# Shaping a minibinder against PasA

The binding site on PasA, a protein from Teredinibacter turnerae, poses a problem of mixed chemistry. Leucines and alanines lie among charged and polar side chains, so a binder must cover nonpolar surface while accommodating groups that need water or a polar partner.

Target sequence: MADNMAVRVDEHLLFAQLLLADGARSACLDGTHPQTQRAYLQAVILQLDLALVCYCGEISGAKPSSDVLGALAADIPEPGEDSRLSELRELQRNESSWLAQLGRFTNQIRKGQAPRPSPEHEASANFIAVSGATGDFWSEASLESIENIRSCLVRCIANQRDLAQEY

Starting minibinder, 77 residues: SKEREKLLKLLEKLLKDVVKAMKSMSDEDAIKILEELEEIFEKGKKDSDPDIRIVFLALIIEIEILIDEAKRKLKKG

All structures and binding outcomes here are computational estimates, not measurements.

At the start, binder helix 3 lies across target Leu20, Ala21, Ala24 and Leu143, while helix 1 meets target Arg25, Cys28 and Leu29. Each step mutates the parent sequence, meaning the best design so far, and is compared with it. Residues belong to the binder unless marked as the target's.

## Around target Ala24, Arg25 and the adjoining loop

Step 1. What does Lys45→Val/Ala58→Val do?

Prediction: The pair underperforms in silico and is dropped. In helix 2, Val45 gives up the salt bridge to target Glu144, which pairs with Arg53 instead. Val58 reaches beyond target Ala24 to Arg25, while Arg4 and Val55 lose their packing against target Cys28. Crowding at position 58 is plausible, but neither mutation is isolated.

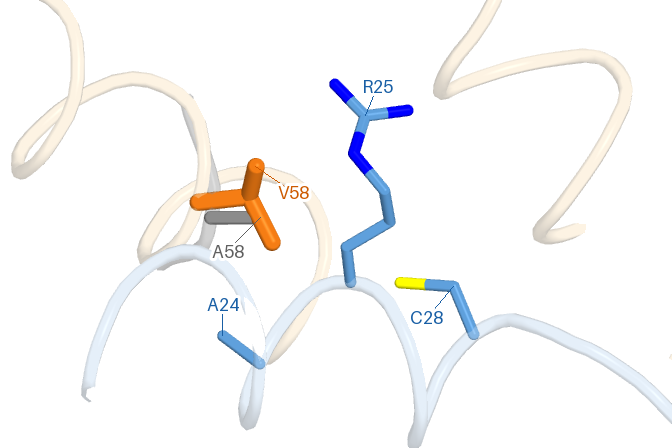
Ala58→Val is shown with the old side chain in gray, the new one in orange, and target Ala24, Arg25 and Cys28 in blue. Here and below, any dashes link polar atoms that lie close in one sampled model; the description keeps to bonds found in a majority of the models.

Step 2. How does shortening an acid in helix 3, Glu62→Asp, affect binding?

Prediction: Predicted affinity is higher, and Asp62 enters the parent sequence. The salt bridge to target Arg25 persists. Ile61 gains contact with target Gln17 as Asp68 loses its hydrogen bond there, and Ile54 leaves target Ala27. The shorter acid may hold the arginine with less flexibility.

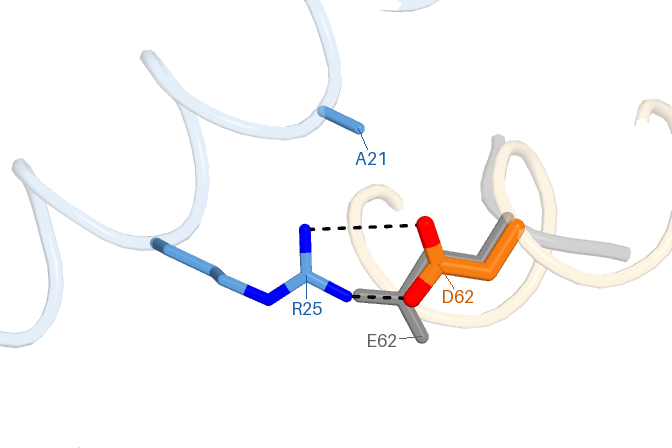
Glu62→Asp appears beside target Ala21 and Arg25.

Step 3. What follows from Glu5→Phe in helix 1?

Prediction: Computed binding is essentially unchanged, so Glu5 stays. Both side chains rest against target Leu29, and the aromatic ring finds no additional partner.

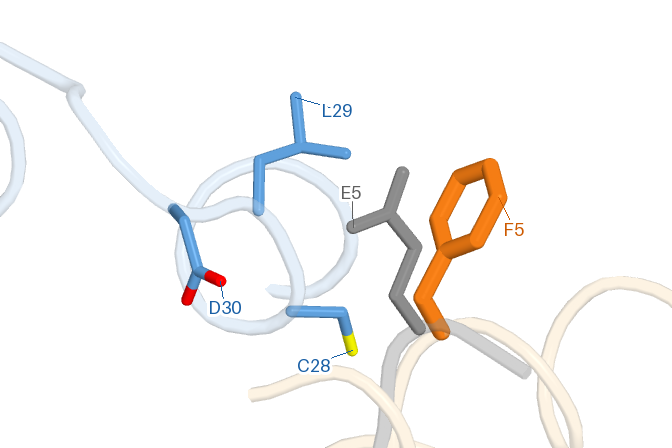
Glu5→Phe is drawn with target Cys28, Leu29 and Asp30.

Step 4. How does Ala58→Met fare?

Prediction: It is predicted to diminish binding sharply, and Ala58 is retained. Like valine, methionine touches target Arg25 as well as Ala24. Although Arg4 and Ile54 find new contacts, Arg4 loses its hydrogen bond to the backbone of target Ala27, Leu8 leaves target Arg25, and Ile61 leaves target Gln17. Both replacements suggest that bulk here disturbs the close approach of the helices.

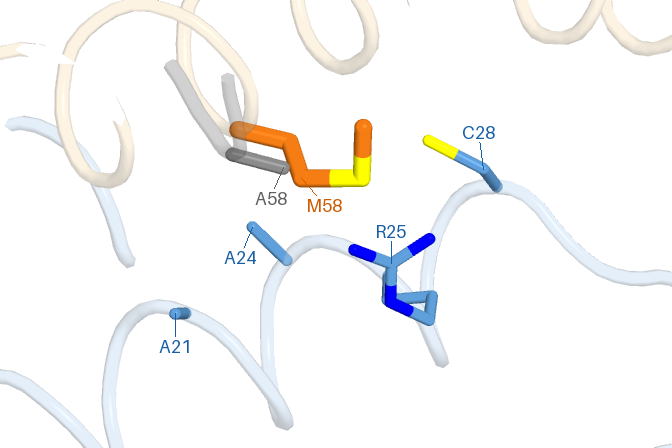
Ala58→Met is shown among target Ala21, Ala24, Arg25 and Cys28.

## Helix 3 and its neighboring helices

Step 5. What is the effect of Ile65→His, farther along helix 3?

Prediction: Predicted affinity is much lower, so the mutation is discarded. Histidine keeps isoleucine's contact with target Gln17 and even adds a hydrogen bond to it. The contacts do not explain the loss.

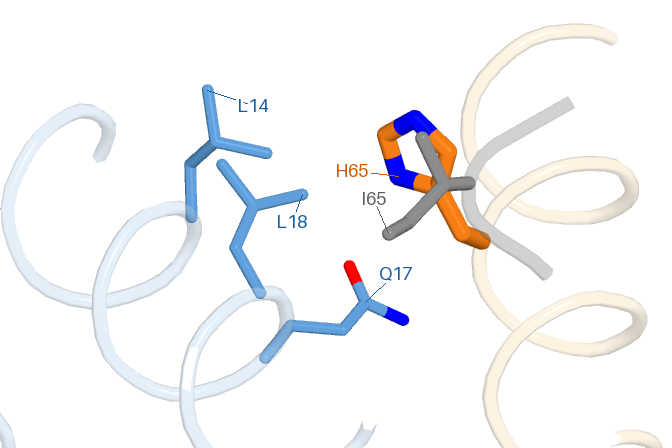
Ile65→His appears with target Leu14, Gln17 and Leu18.

Step 6. What happens with Arg4→Met/Ile61→Arg?

Prediction: This variant underperforms severely in silico and is set aside. In the parent sequence, Arg4 engages target Ala27 and Cys28, while Ile61 covers target Gln17, Leu20, Ala21 and Glu147. The mutant cannot be placed reliably on PasA. Burying a charge against leucine and alanine could be costly, though losing Arg4 may contribute.

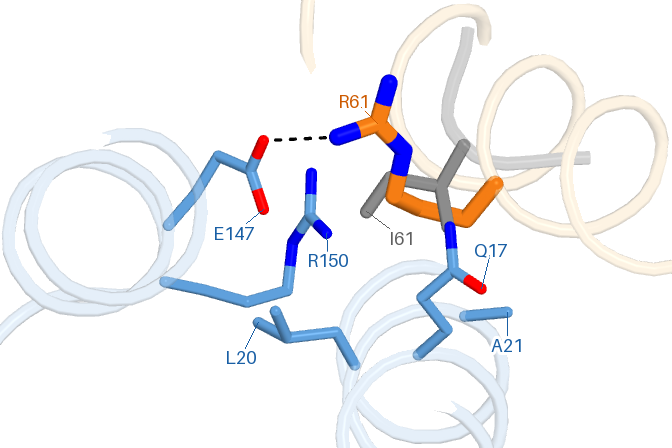
Ile61→Arg is drawn with target Gln17, Leu20, Ala21, Glu147 and Arg150.

Step 7. How does helix 3 respond to Ile54→Glu/Leu57→Gln/Ile61→Val?

Prediction: Modelled affinity is far lower, and the parent sequence stands. The original side chains together cover a strip including target Leu20, Ala21, Ala24 and Leu143. The binder now sits differently, and none of the replacements holds a lasting contact. Loss of nonpolar packing is the likely cause, with each mutation's share unknown.

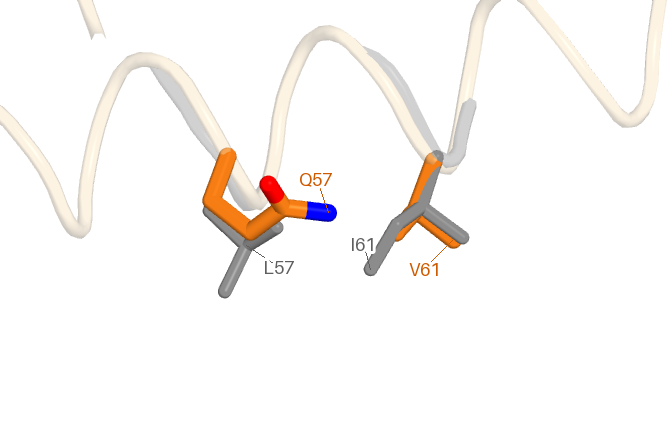
Ile61→Val and Leu57→Gln are shown with the old binder overlaid on the new pose and no target residue near enough to draw.

Step 8. What does Glu35→Gln in helix 2 change?

Prediction: The variant is level with the parent sequence in silico and is not adopted. Neither side chain consistently reaches PasA, which probably explains why the charge matters little.

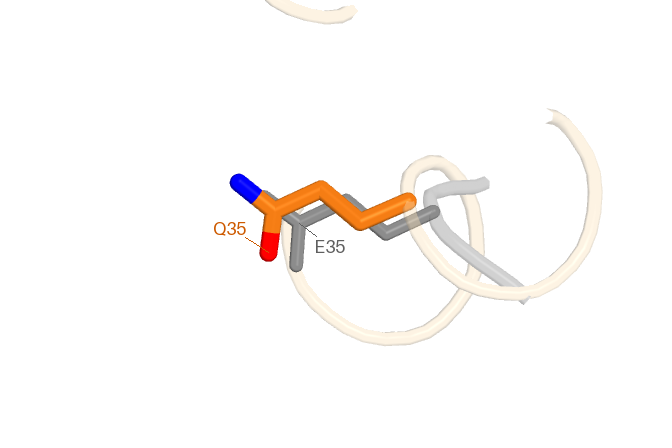
Glu35→Gln is shown with no target residue within drawing distance.

Step 9. What comes of Leu8→Thr in helix 1?

Prediction: This single mutation is predicted to diminish binding greatly, so Leu8 remains. Leucine lies against target Arg25 and Cys28, whereas threonine yields no dependable bound arrangement. Arginine's hydrocarbon stem offers a packing surface, and threonine may be too short and polar to use it.

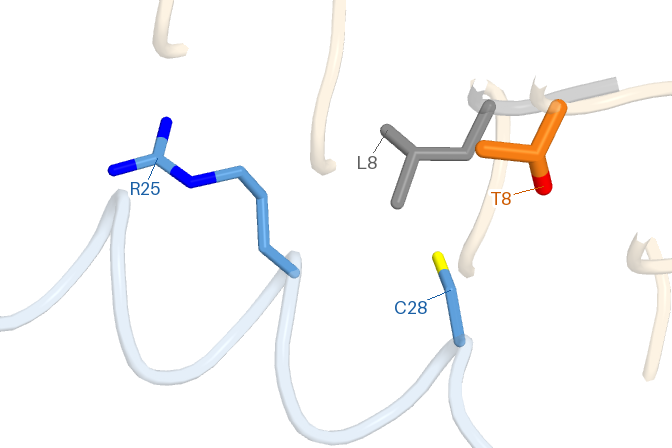
Leu8→Thr appears next to target Arg25 and Cys28.

## The central strip and its edges

Step 10. How does Arg4→Gln/Val19→Lys/Ile61→Leu compare?

Prediction: It outperforms the parent sequence in silico, and all three mutations carry forward. Gln4 keeps contact with target Cys28 without the hydrogen bond to target Ala27, and position 19 stays off the interface. Leu61 covers target Leu20 and Ala21 but no longer Gln17 or Glu147. Ile65 gains target Leu14 and Leu18, and Arg53 takes over from Lys45 in pairing with target Glu144. Helix 3 may sit more snugly, but no single mutation can be credited.

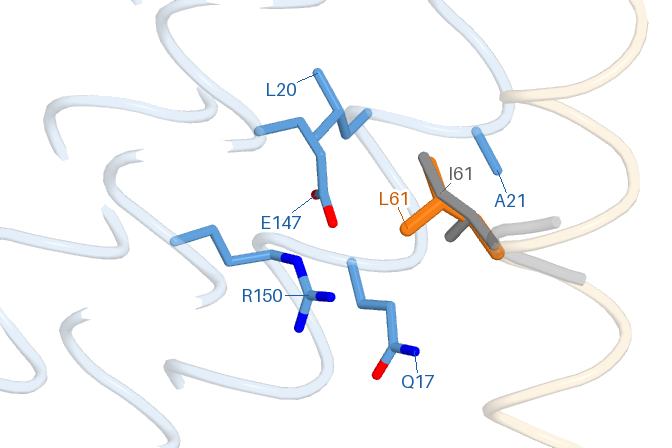
Ile61→Leu is shown with target Gln17, Leu20, Ala21, Glu147 and Arg150.

Step 11. What results from Ser48→Ala/Ile54→Val/Ile65→Thr?

Prediction: Predicted affinity is much lower, and the set is dropped. Loop position 48 has no stable target partner either way. Val54 keeps target Ala24 and Leu143 while trading Glu144 for Cys28. Thr65 exchanges packing on target Leu14, Gln17 and Leu18 for a hydrogen bond to that glutamine. Ser1, Gln4 and Glu5 also lose contacts at target Cys28 and Leu29, so a loosened helix 1 may contribute.

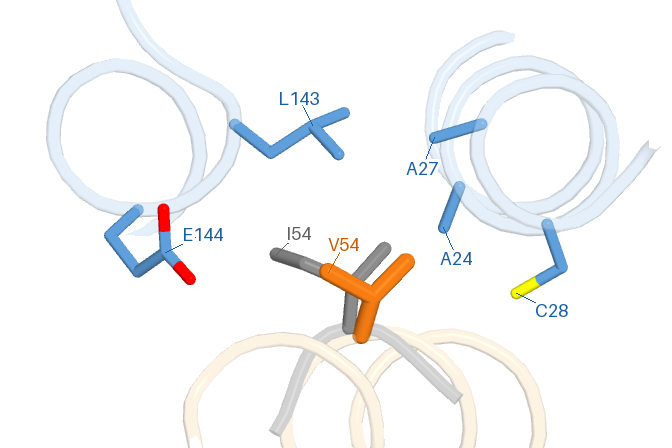
Ile54→Val is drawn among target Ala24, Ala27, Cys28, Leu143 and Glu144.

Step 12. What is expected of Glu5→Lys/Leu8→Phe/Asp68→Ala?

Prediction: The combination underperforms heavily in silico and is not kept. Position 5 leaves target Leu29 and forms a salt bridge with target Asp30, while Phe8 spreads beyond target Arg25 to Cys28 and Leu29. Ala68 loses a marginal contact with target Gln17. The additions may displace existing interactions, since Ser1 loses its backbone hydrogen bond to target Cys28 and Ile65 leaves target Leu14.

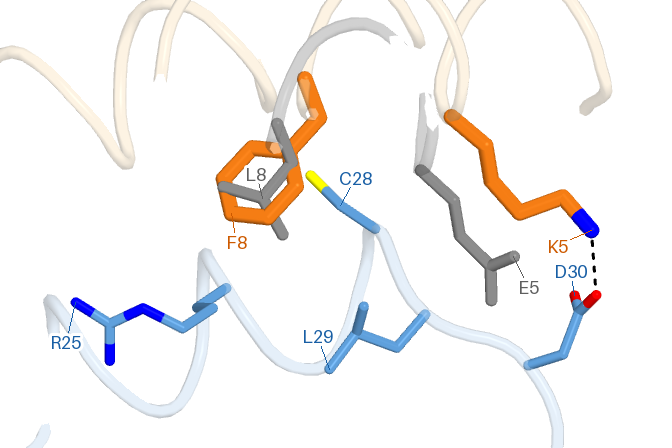
Glu5→Lys and Leu8→Phe appear with target Arg25, Cys28, Leu29 and Asp30.

Step 13. Where does Gln4→Tyr/Leu61→Met lead?

Prediction: Together they are predicted to diminish binding strongly, leaving the parent sequence in place. Tyr4 still meets target Cys28, and Met61 extends beyond target Leu20 and Ala21 to Gln17, Glu147 and Arg150. These broader contacts offer no clear reason for the decline.

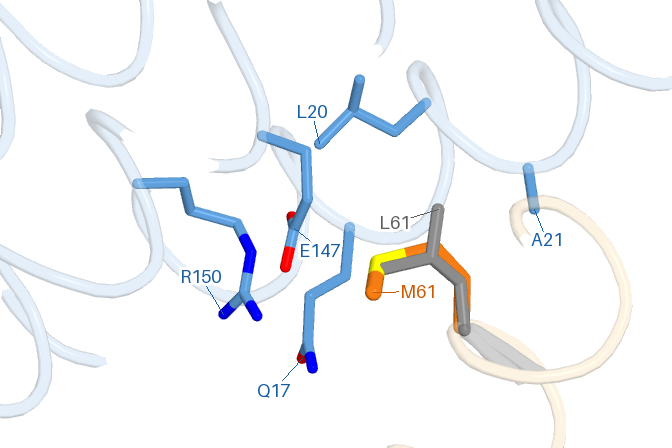
Leu61→Met is drawn beside target Gln17, Leu20, Ala21, Glu147 and Arg150.

Step 14. What difference does Gln4→Leu/Ile54→Leu make?

Prediction: Expected affinity is about the same, and neither is adopted. Leu4 preserves the contact with target Cys28. Leu54 keeps target Leu143 but releases Ala24 and Glu144. Gains elsewhere, including Ala58 against target Arg25, may compensate.

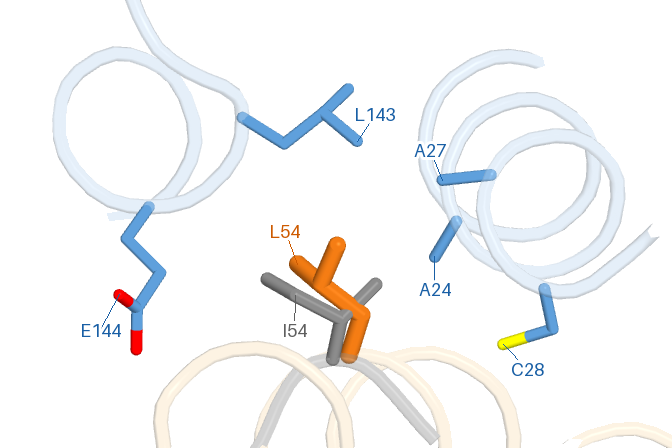
Ile54→Leu is shown with target Ala24, Ala27, Cys28, Leu143 and Glu144.

## The charged flank and target Gln17

Step 15. How does Leu8→Asp/Arg53→Asn/Glu64→Gln perform?

Prediction: It underperforms by a wide margin in silico and is discarded. The mutations remove the leucine against target Arg25 and the charges that pair with target Glu144 and Arg150, and no trustworthy complex emerges. Step 9 suggests that a short polar residue at position 8 could suffice, so the value of the salt bridges remains uncertain.

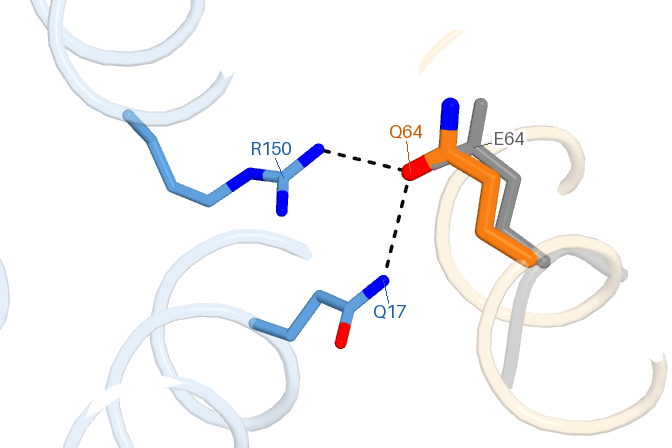
Glu64→Gln appears with target Gln17 and Arg150.

Step 16. What does Ile65→Thr/Asp68→Ile do?

Prediction: The pair is predicted to boost binding, and both mutations are kept. Thr65 gives up target Leu14, hydrogen-bonds to target Gln17 and, unlike in step 11, still touches target Leu18. Ile68 only grazes target Gln17, as aspartate does, and also brushes target Leu14. Leu57 gains target Ala24, and Glu64 no longer sits near the like charge of target Glu147. Reduced repulsion may help, but the two mutations' effects cannot be separated.

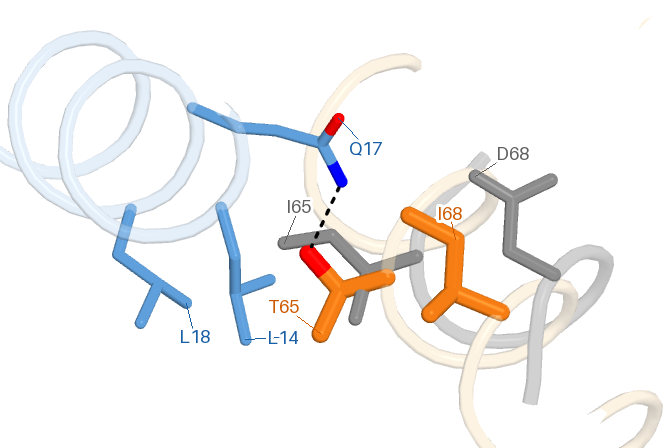
Ile65→Thr and Asp68→Ile are drawn with target Leu14, Gln17 and Leu18.

## The whole interface

The best design carries Arg4→Gln/Val19→Lys/Ile61→Leu/Glu62→Asp/Ile65→Thr/Asp68→Ile. Its predicted affinity is far higher than that of the starting design, and its interface is modelled with confidence.

Final sequence: SKEQEKLLKLLEKLLKDVKKAMKSMSDEDAIKILEELEEIFEKGKKDSDPDIRIVFLALILDIETLIIEAKRKLKKG

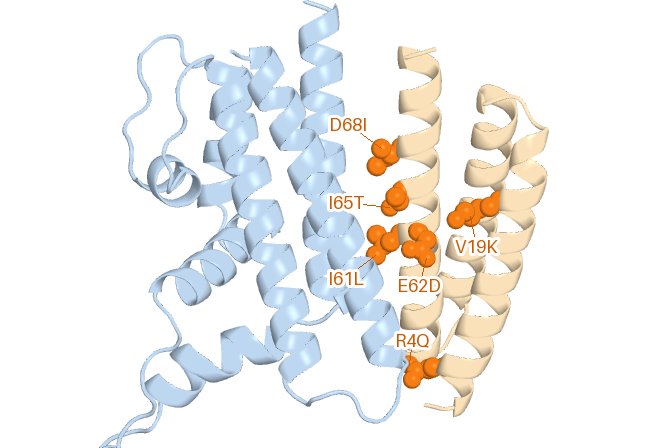
The final complex shows the target in pale blue and the binder in pale orange, with side chains that differ from the start as orange spheres.

The predictions favor an aliphatic face on helix 3, with Ile54 and Leu57 over target Ala24 and Leu143, Leu61 over target Leu20 and Ala21, and a small alanine at position 58. Target Arg25 is best served by nonpolar packing from Leu8 together with salt bridges from Glu12 and the short Asp62.

At the edges, the favored design pairs Arg53 with target Glu144 and Glu64 with target Arg150, while Ser1, Gln4 and Val55 meet target Cys28. Thr65 supplies a hydrogen bond to target Gln17, though its predicted benefit appears only alongside Ile68.

The predictions argue against bulk at position 58, short polar residues at 8 and histidine at 65. Combined mutations also caution, less directly, against polar or charged replacements at 54, 57 and 61. Extra contacts from larger side chains are no assurance of higher predicted affinity.